Shaping a nanobody against the MATH domain of speckle-type POZ protein-like

A binder at this site must satisfy exposed backbone hydrogen-bonding groups, cover hydrophobic side chains, and accommodate acidic and basic residues lying close together. The surface belongs to the MATH domain of Xenopus laevis speckle-type POZ protein-like, and the binder is a nanobody. Every structure and binding outcome described here comes from computational prediction rather than measurement.

Target sequence: KFSYMWTINNFSFCREETGEVLKSSSFSSGPNDKLKWCLRVNPKGLDDESKDYLSLYLLLVSCPKNEVRAKFKFSLLNSKNEETKAMESQRAYRFVQGKDWGFKKYIRRDFLLDEANGLLPDDKLTLYCEV

Starting nanobody: QVQLVESGGGLVQPGGSLRLSCAASGFTFNYPRDTWVRQAPGKGPEWIATIISESLIIYADSTKGRFTISRDNAKNTLYLQMTSLKPEDTALYYCARDTHGDVYGEDLEYRGPGTQVTVSS

Here is the predicted structure of the unmutated complex.
Amino acid sequence: KFSYMWTINNFSFCREETGEVLKSSSFSSGPNDKLKWCLRVNPKGLDDESKDYLSLYLLLVSCPKNEVRAKFKFSLLNSKNEETKAMESQRAYRFVQGKDWGFKKYIRRDFLLDEANGLLPDDKLTLYCEV
Amino acid sequence: QVQLVESGGGLVQPGGSLRLSCAASGFTFNYPRDTWVRQAPGKGPEWIATIISESLIIYADSTKGRFTISRDNAKNTLYLQMTSLKPEDTALYYCARDTHGDVYGEDLEYRGPGTQVTVSS
Repeated sequence: KFSYMWTINNFSFCREETGEVLKSSSFSSGPNDKLKWCLRVNPKGLDDESKDYLSLYLLLVSCPKNEVRAKFKFSLLNSKNEETKAMESQRAYRFVQGKDWGFKKYIRRDFLLDEANGLLPDDKLTLYCEV
Repeated sequence: QVQLVESGGGLVQPGGSLRLSCAASGFTFNYPRDTWVRQAPGKGPEWIATIISESLIIYADSTKGRFTISRDNAKNTLYLQMTSLKPEDTALYYCARDTHGDVYGEDLEYRGPGTQVTVSS
């Protein structure tokens, strides 16, 4: 079990349209682990159905075996550095190289961009993933 | 009715090039994951490359640098450009289209019947 934190700077400046993606650096559970993962987001949703949301996915980039099964949890860190808006897979999902799993409607854009909710301190969105 | 139909295969000499096409029709979901896979006689399927998004594409090590995946969303067509072909690239090549995995949604996957590529002198 391991975690990864991804901070997207200048989030309000992101111009990605529906279907367009931002991705994190690859990560693993340690230097000897050959499984490589990354996070990807669609700032304006994956598709027209989700255009009012941010979509968030865990992607298996590299795998020495044919598949891996994993549970995952996403959350955001607020201005007080507290986890919020947690969503969990509930069960293990089957990943093959190139497969992603996640939440197409992770969080509404209007909620995320509302300063009162404290999710974009200094215009930075911080995503936290536990595998 | 959803359909994937590959074309562009055939006989080519070692060192040659081919461009495979995969025409898609009838799909109701947008922004799919698109994949090329090949299967040589007597072997299991071998993943080649996947387009996750227009800016996020991953390749298998065995063909990296020689094969390029692309797609034209306006024509709903996926491509595999193959260069520097070797006899060991002989296989049935097929495309697959699936959804991005959504915990609360359906996980749908479709594949075509494939197109034969034979690399021989």

Numbering runs sequentially along each chain, without an antibody scheme. Initially, binder G101 and V103 in CDR3 pair with the backbone of the target strand carrying D100 and G102, while CDR1 and CDR2 cover neighbouring loops and strands. Each round mutates the best binder so far, called the reference, and is judged against it.

1. G101L with D102I likely makes the nanobody a far looser binder. In the reference, these positions hydrogen-bond to the backbone of target D100, G102 and K104. The mutant cannot be placed reliably, so its contacts offer no explanation, and the starting design stays.

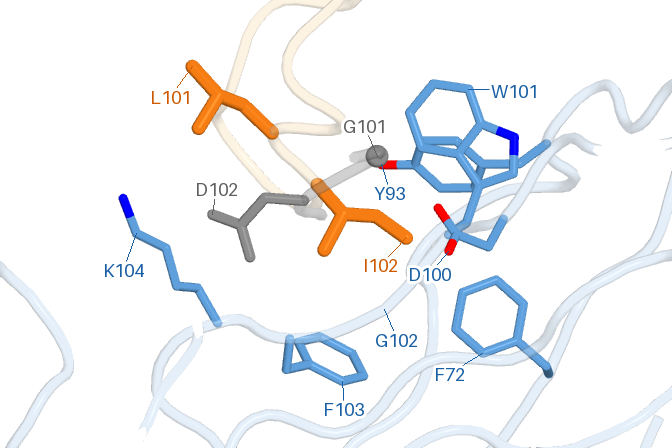
G101L and D102I near target D100, G102 and K104, with old side chains gray, new ones orange and target residues blue. In every panel, a dashed line is a polar contact in that particular model; only those that persist from model to model count as bonds in the text.

2. With D102S and Y104G, the binder is predicted to grip slightly better. Serine gives up the bond to target K104, while glycine trades packing against target F103 for a backbone hydrogen bond to target Y93. Binder D107 gains a salt bridge to target R94. Neither mutation can be credited alone, and both enter the reference.

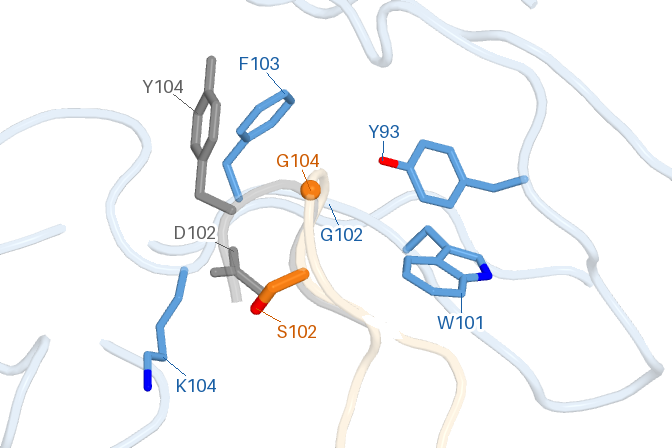
D102S and Y104G beside target Y93, F103 and K104.

3. The modelled complex suggests that H100N loosens binding. Histidine, able to donate and accept hydrogen bonds, links target R40 and D100 while resting against target L46 and Y57. The smaller asparagine bonds to that tyrosine instead, and losing both charged partners plausibly explains the decline. Histidine stays.

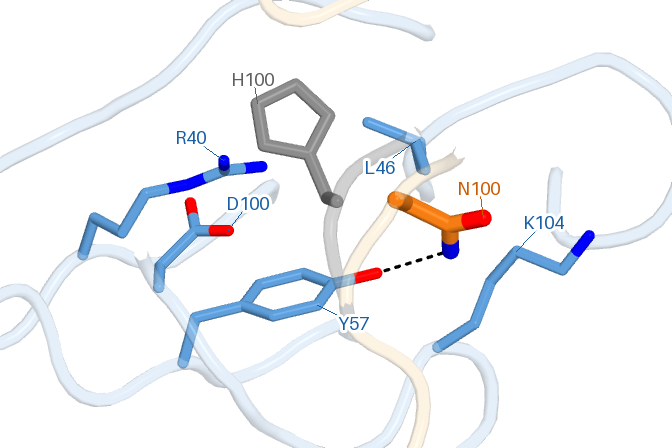
H100N among target R40, L46, Y57 and D100.

4. G101L with S102I is expected to give a looser binder. Leucine meets target W101 and isoleucine meets target K104, but the backbone bond from binder position 101 to target D100 disappears. The added hydrophobic contact may not repay the weaker strand pairing, and neither mutation is kept.

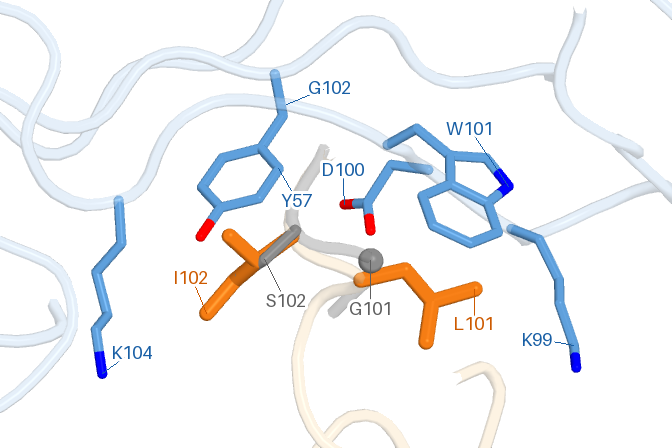
G101L and S102I against target D100, W101 and K104.

5. With H100Y, the computed grip is worse. Tyrosine still lies against target L46 and Y57, but hydrogen-bonds to target K104 in place of R40 and D100. An aromatic ring alone seems insufficient to replace histidine, which is retained.

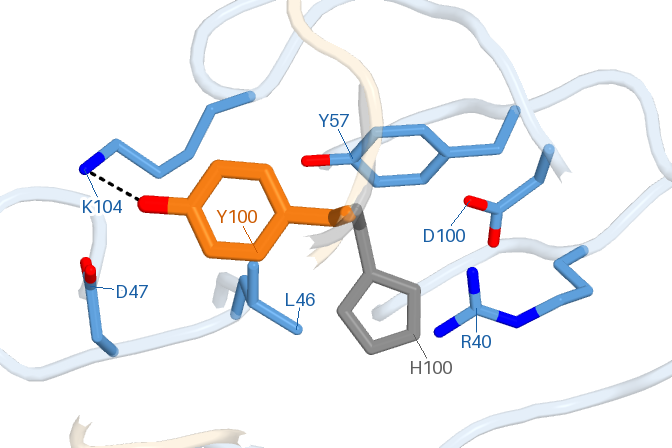
H100Y with target R40, Y57, D100 and K104.

6. Modelling indicates that I52S weakens binding. This CDR2 isoleucine covers target R40, L59 and G98, whereas the short, polar serine makes no lasting contact. Lost packing, here and at binder Y31, is the probable cost, and the reference stands.

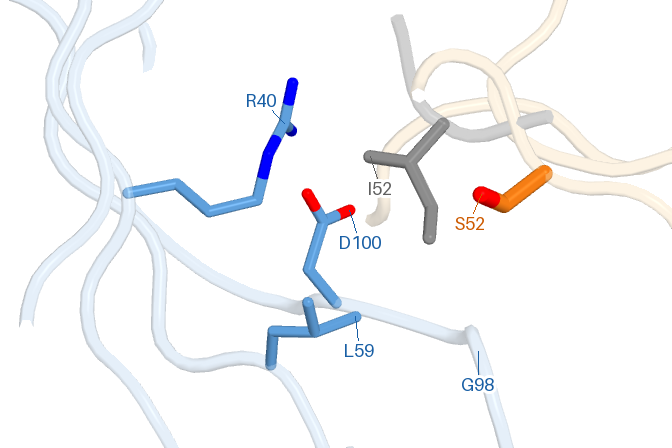
I52S facing target R40, L59 and G98.

7. R33Y with G105A likely produces a much looser binder. The original CDR1 arginine bonds to the backbone of target G98, despite the positive charge of target K99 nearby, while the CDR3 glycine only grazes the target. No dependable pose emerges to show which change matters, and both are dropped.

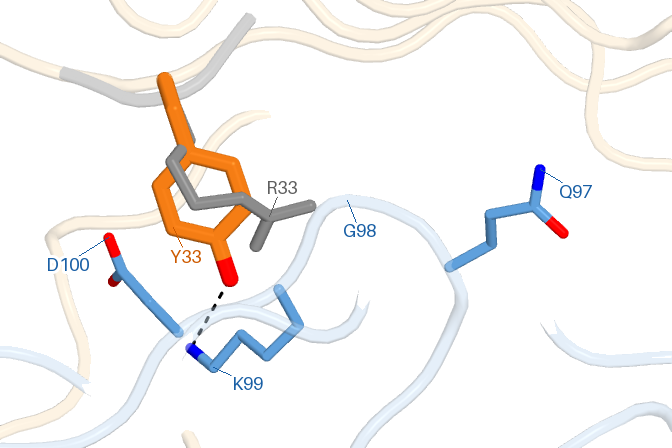
R33Y near target G98 and K99.

8. With I52E, the binder is expected to hold less well. Glutamate replaces hydrophobic packing with a salt bridge to target R40, but also approaches the like-charged target D100. Repulsion and lost packing may outweigh the new ion pair, so isoleucine remains.

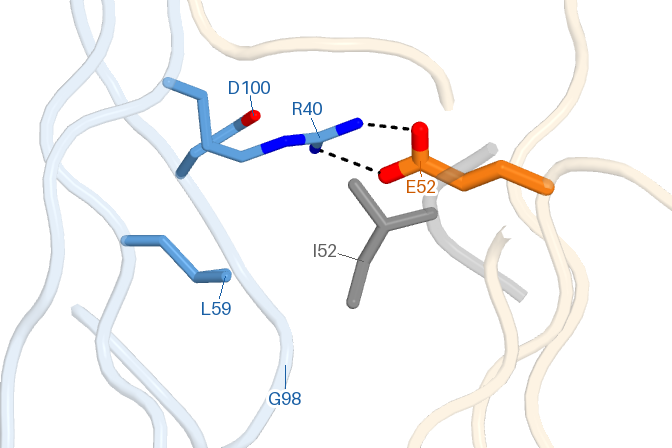
I52E beside target R40, L59 and D100.

9. The modelled complex suggests that I52Y with L56F leaves binding about the same. Tyrosine hydrogen-bonds to target G98 and D100. Where leucine touched target K23, phenylalanine covers target R40 and L59, perhaps taking over the isoleucine's role. The pair is not adopted.

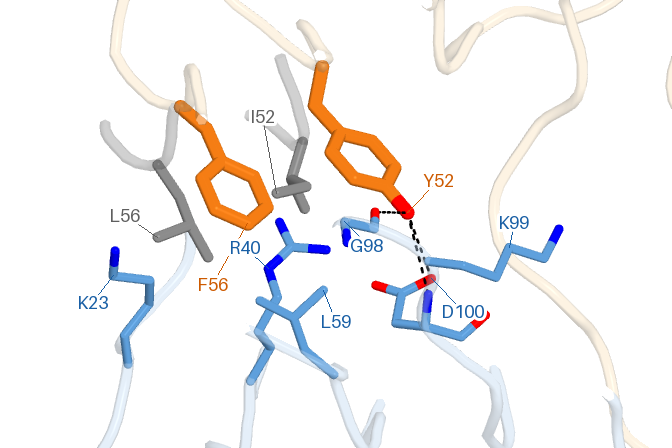
I52Y and L56F with target R40, L59, G98 and D100.

10. N30S with G104L likely makes a slightly tighter binder. Binder position 30, in CDR1, has no persistent contact before or after. Leucine exchanges the backbone bond to target Y93 for packing against target F103. That hydrophobic contact could help, although its effect is not isolated, and both mutations are carried forward.

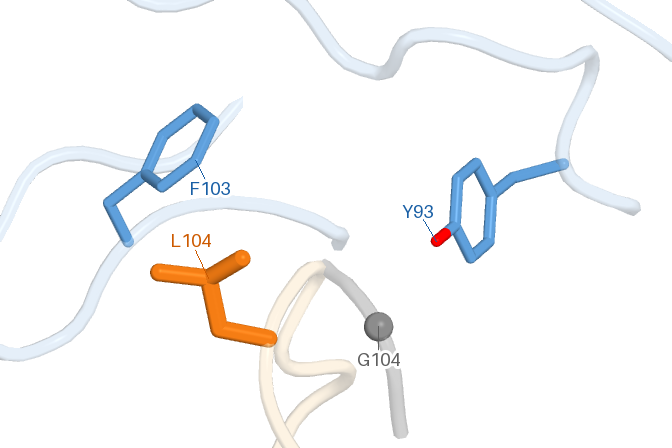
G104L beside target Y93 and F103.

11. With H100Y and G101L, the predicted grip is far worse. Tyrosine preserves the histidine's contacts this time, but leucine loses glycine's backbone bonds to target D100 and G102, and binder V103 leaves target F72 and S89. Disrupted strand pairing probably contributes, and the pair is discarded.

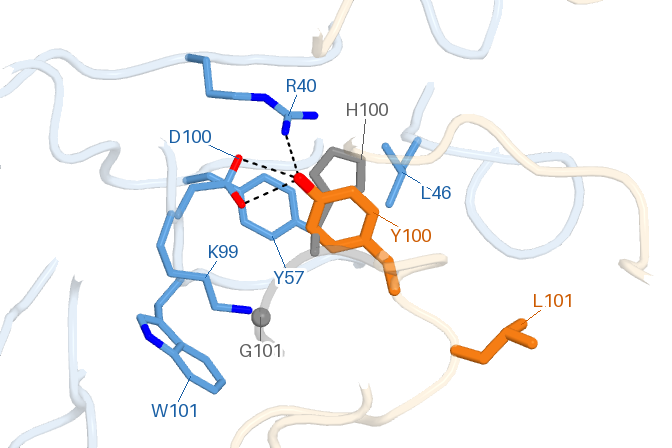
H100Y and G101L near target R40, Y57 and D100.

12. In the model, V103Y with D107F greatly loosens binding. Tyrosine keeps the backbone pairing with target G102 and reaches target Q90, but loses valine's contact with target F72. Phenylalanine touches target K99 without balancing its charge, and the salt bridges from both binder D107 and D98 vanish. Either change could be responsible, and neither is kept.

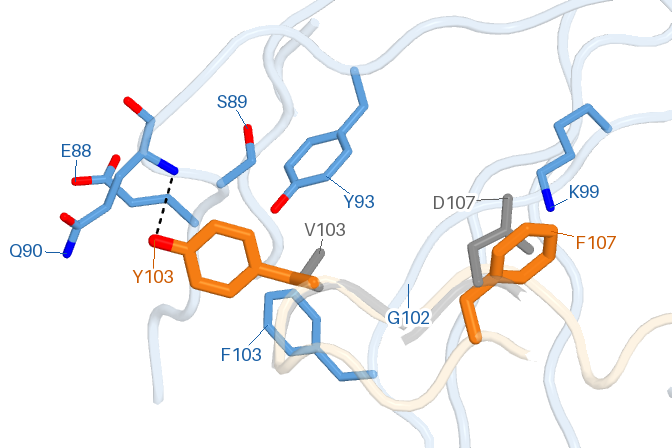
V103Y and D107F among target Q90, Y93, K99 and F103.

13. Y59L with G101V is predicted to yield a far looser binder. The CDR2 change removes only a glancing contact with target Q97. Valine merely brushes target W101 and lacks both of glycine's backbone bonds, suggesting again that a side chain hinders close pairing here. The reference is unchanged.

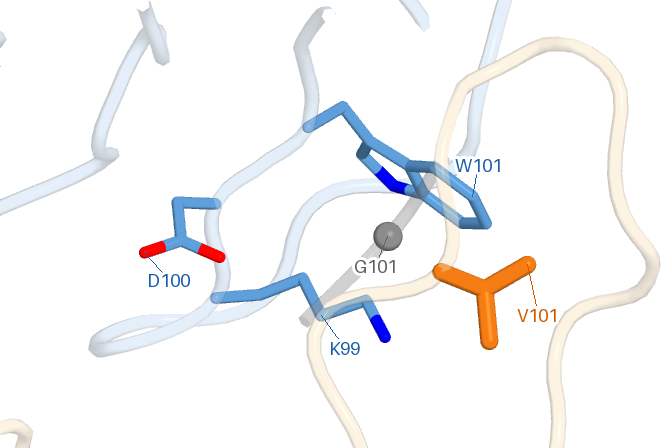
G101V beside target K99, D100 and W101.

14. With G101I and D107V, the expected grip is much poorer. The mutations replace both the strand-pairing glycine and an aspartate that forms a salt bridge with target K99. The resulting pose is too uncertain to interpret, and the pair is set aside.

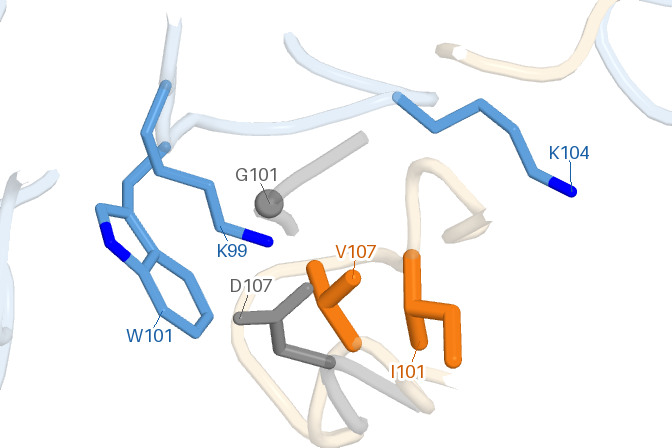
G101I and D107V near target K99, W101 and K104, with the old binder laid onto the new pose.

15. The modelled complex suggests that T99D tightens binding greatly. This CDR3 threonine scarcely reaches target L46, whereas aspartate forms a salt bridge with target K104. The attraction apparently outweighs the proximity of the acidic target D47, and the neighbouring contacts of binder H100 and G101 survive. T99D joins the reference.

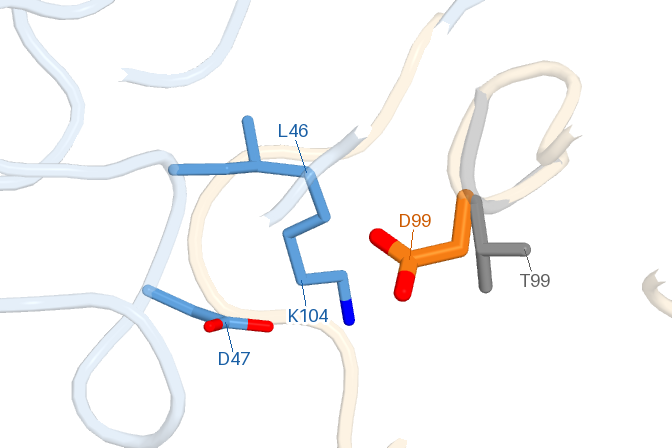
T99D with target L46, D47 and K104.

16. S53F with L56W likely makes the binder far looser. In the reference, the serine sits against target V21 and the leucine against target K23, R40 and L59. Two large rings may crowd CDR2, but there is no trustworthy pose to confirm this. Both are rejected.

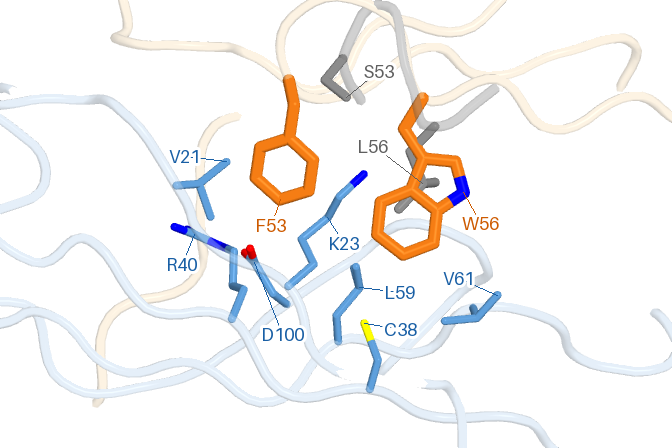
S53F and L56W near target V21, K23 and R40, with the old binder superposed on the new pose.

17. With S102D and L104Y, the computed grip is about the same. Restoring these starting residues recovers the bond to the backbone of target K104 and packing against target F103. The bond to target Y93 and the salt bridge from binder D99 are lost. These exchanges may cancel, and the reference stays.

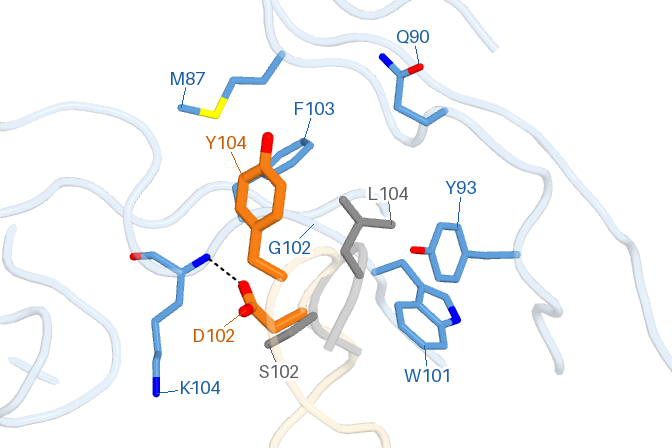
S102D and L104Y beside target Y93, F103 and K104.

18. Modelling suggests that I52Q with V103Y sharply weakens binding. Both replace branched hydrophobic residues, one lying against target R40 and L59, the other among target F72, Y93 and F103. Without a reliable placement the cause is unresolved, and neither is retained.

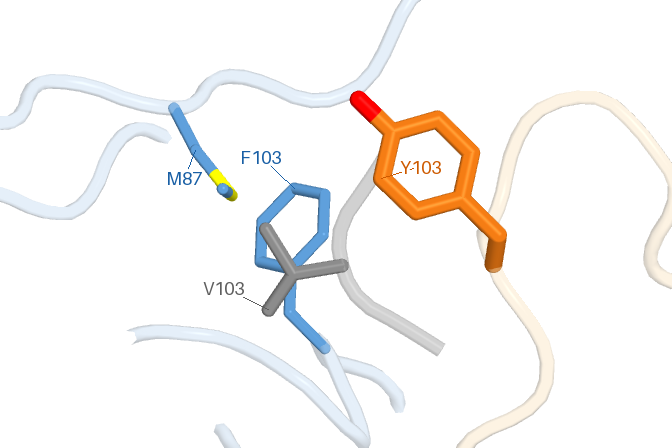
V103Y near target M87 and F103, with the old binder laid onto the new pose.

19. T50Q with G101N likely gives a much looser binder. The original CDR2 threonine rests against target G98, and the glycine pairs with the target strand. The result fits the earlier glycine replacements, but an uncertain pose and a second mutation prevent attribution. The reference holds.

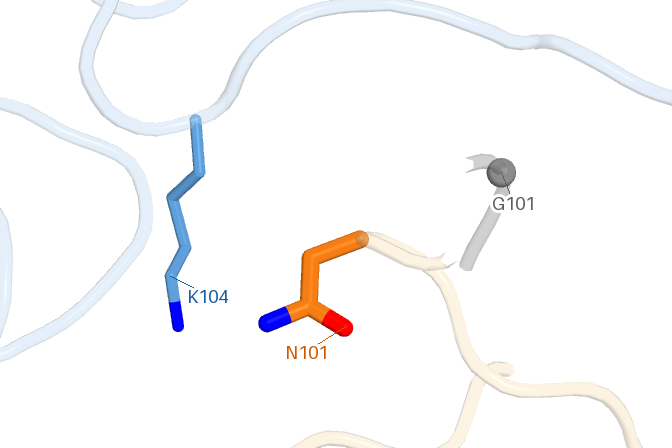
G101N near target K104, with the old binder superposed on the new pose.

The best design overall comes from round 15. It carries N30S, T99D, D102S and Y104L relative to the start, and is predicted to bind far better, with a confidently modelled interface.

Final nanobody: QVQLVESGGGLVQPGGSLRLSCAASGFTFSYPRDTWVRQAPGKGPEWIATIISESLIIYADSTKGRFTISRDNAKNTLYLQMTSLKPEDTALYYCARDDHGSVLGEDLEYRGPGTQVTVSS

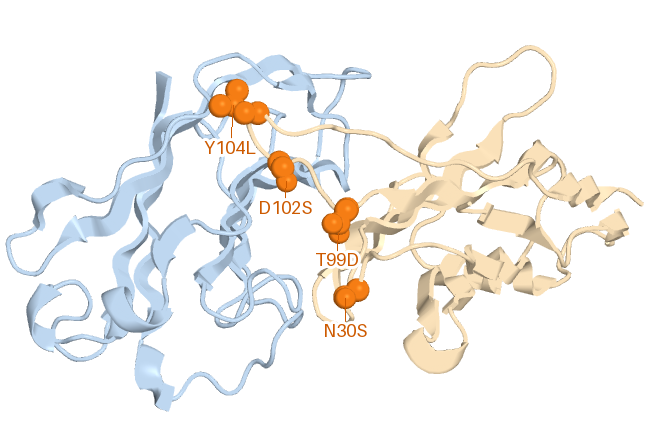
The final complex, with the target pale blue, the binder pale orange and side chains that differ from the start as orange spheres.

The predictions favour a CDR3 that pairs with the backbone of target D100 and G102. Binder position 100 suits histidine, which links target R40 and D100, and position 103 suits a compact hydrophobe such as valine among the target's aromatic rings. Glycine appears preferable at binder position 101: every design replacing it fares worse, although each also carries another mutation. Acidic residues complement the target's lysines, with binder D98 and D107 meeting target K99, and binder D99 meeting target K104. Binder positions 102 and 104 are more permissive.

Outside CDR3, the favoured models retain binder Y31 and R33 as partners for target backbone, and keep hydrophobic cover over target R40 and L59 from binder position 52 or 56. They disfavour serine or glutamate at binder position 52, and asparagine or tyrosine at 100. On the weaker evidence of paired mutations, they also advise against bulky rings at both 53 and 56, tyrosine at 103, loss of the charge at 107, and any side chain at 101.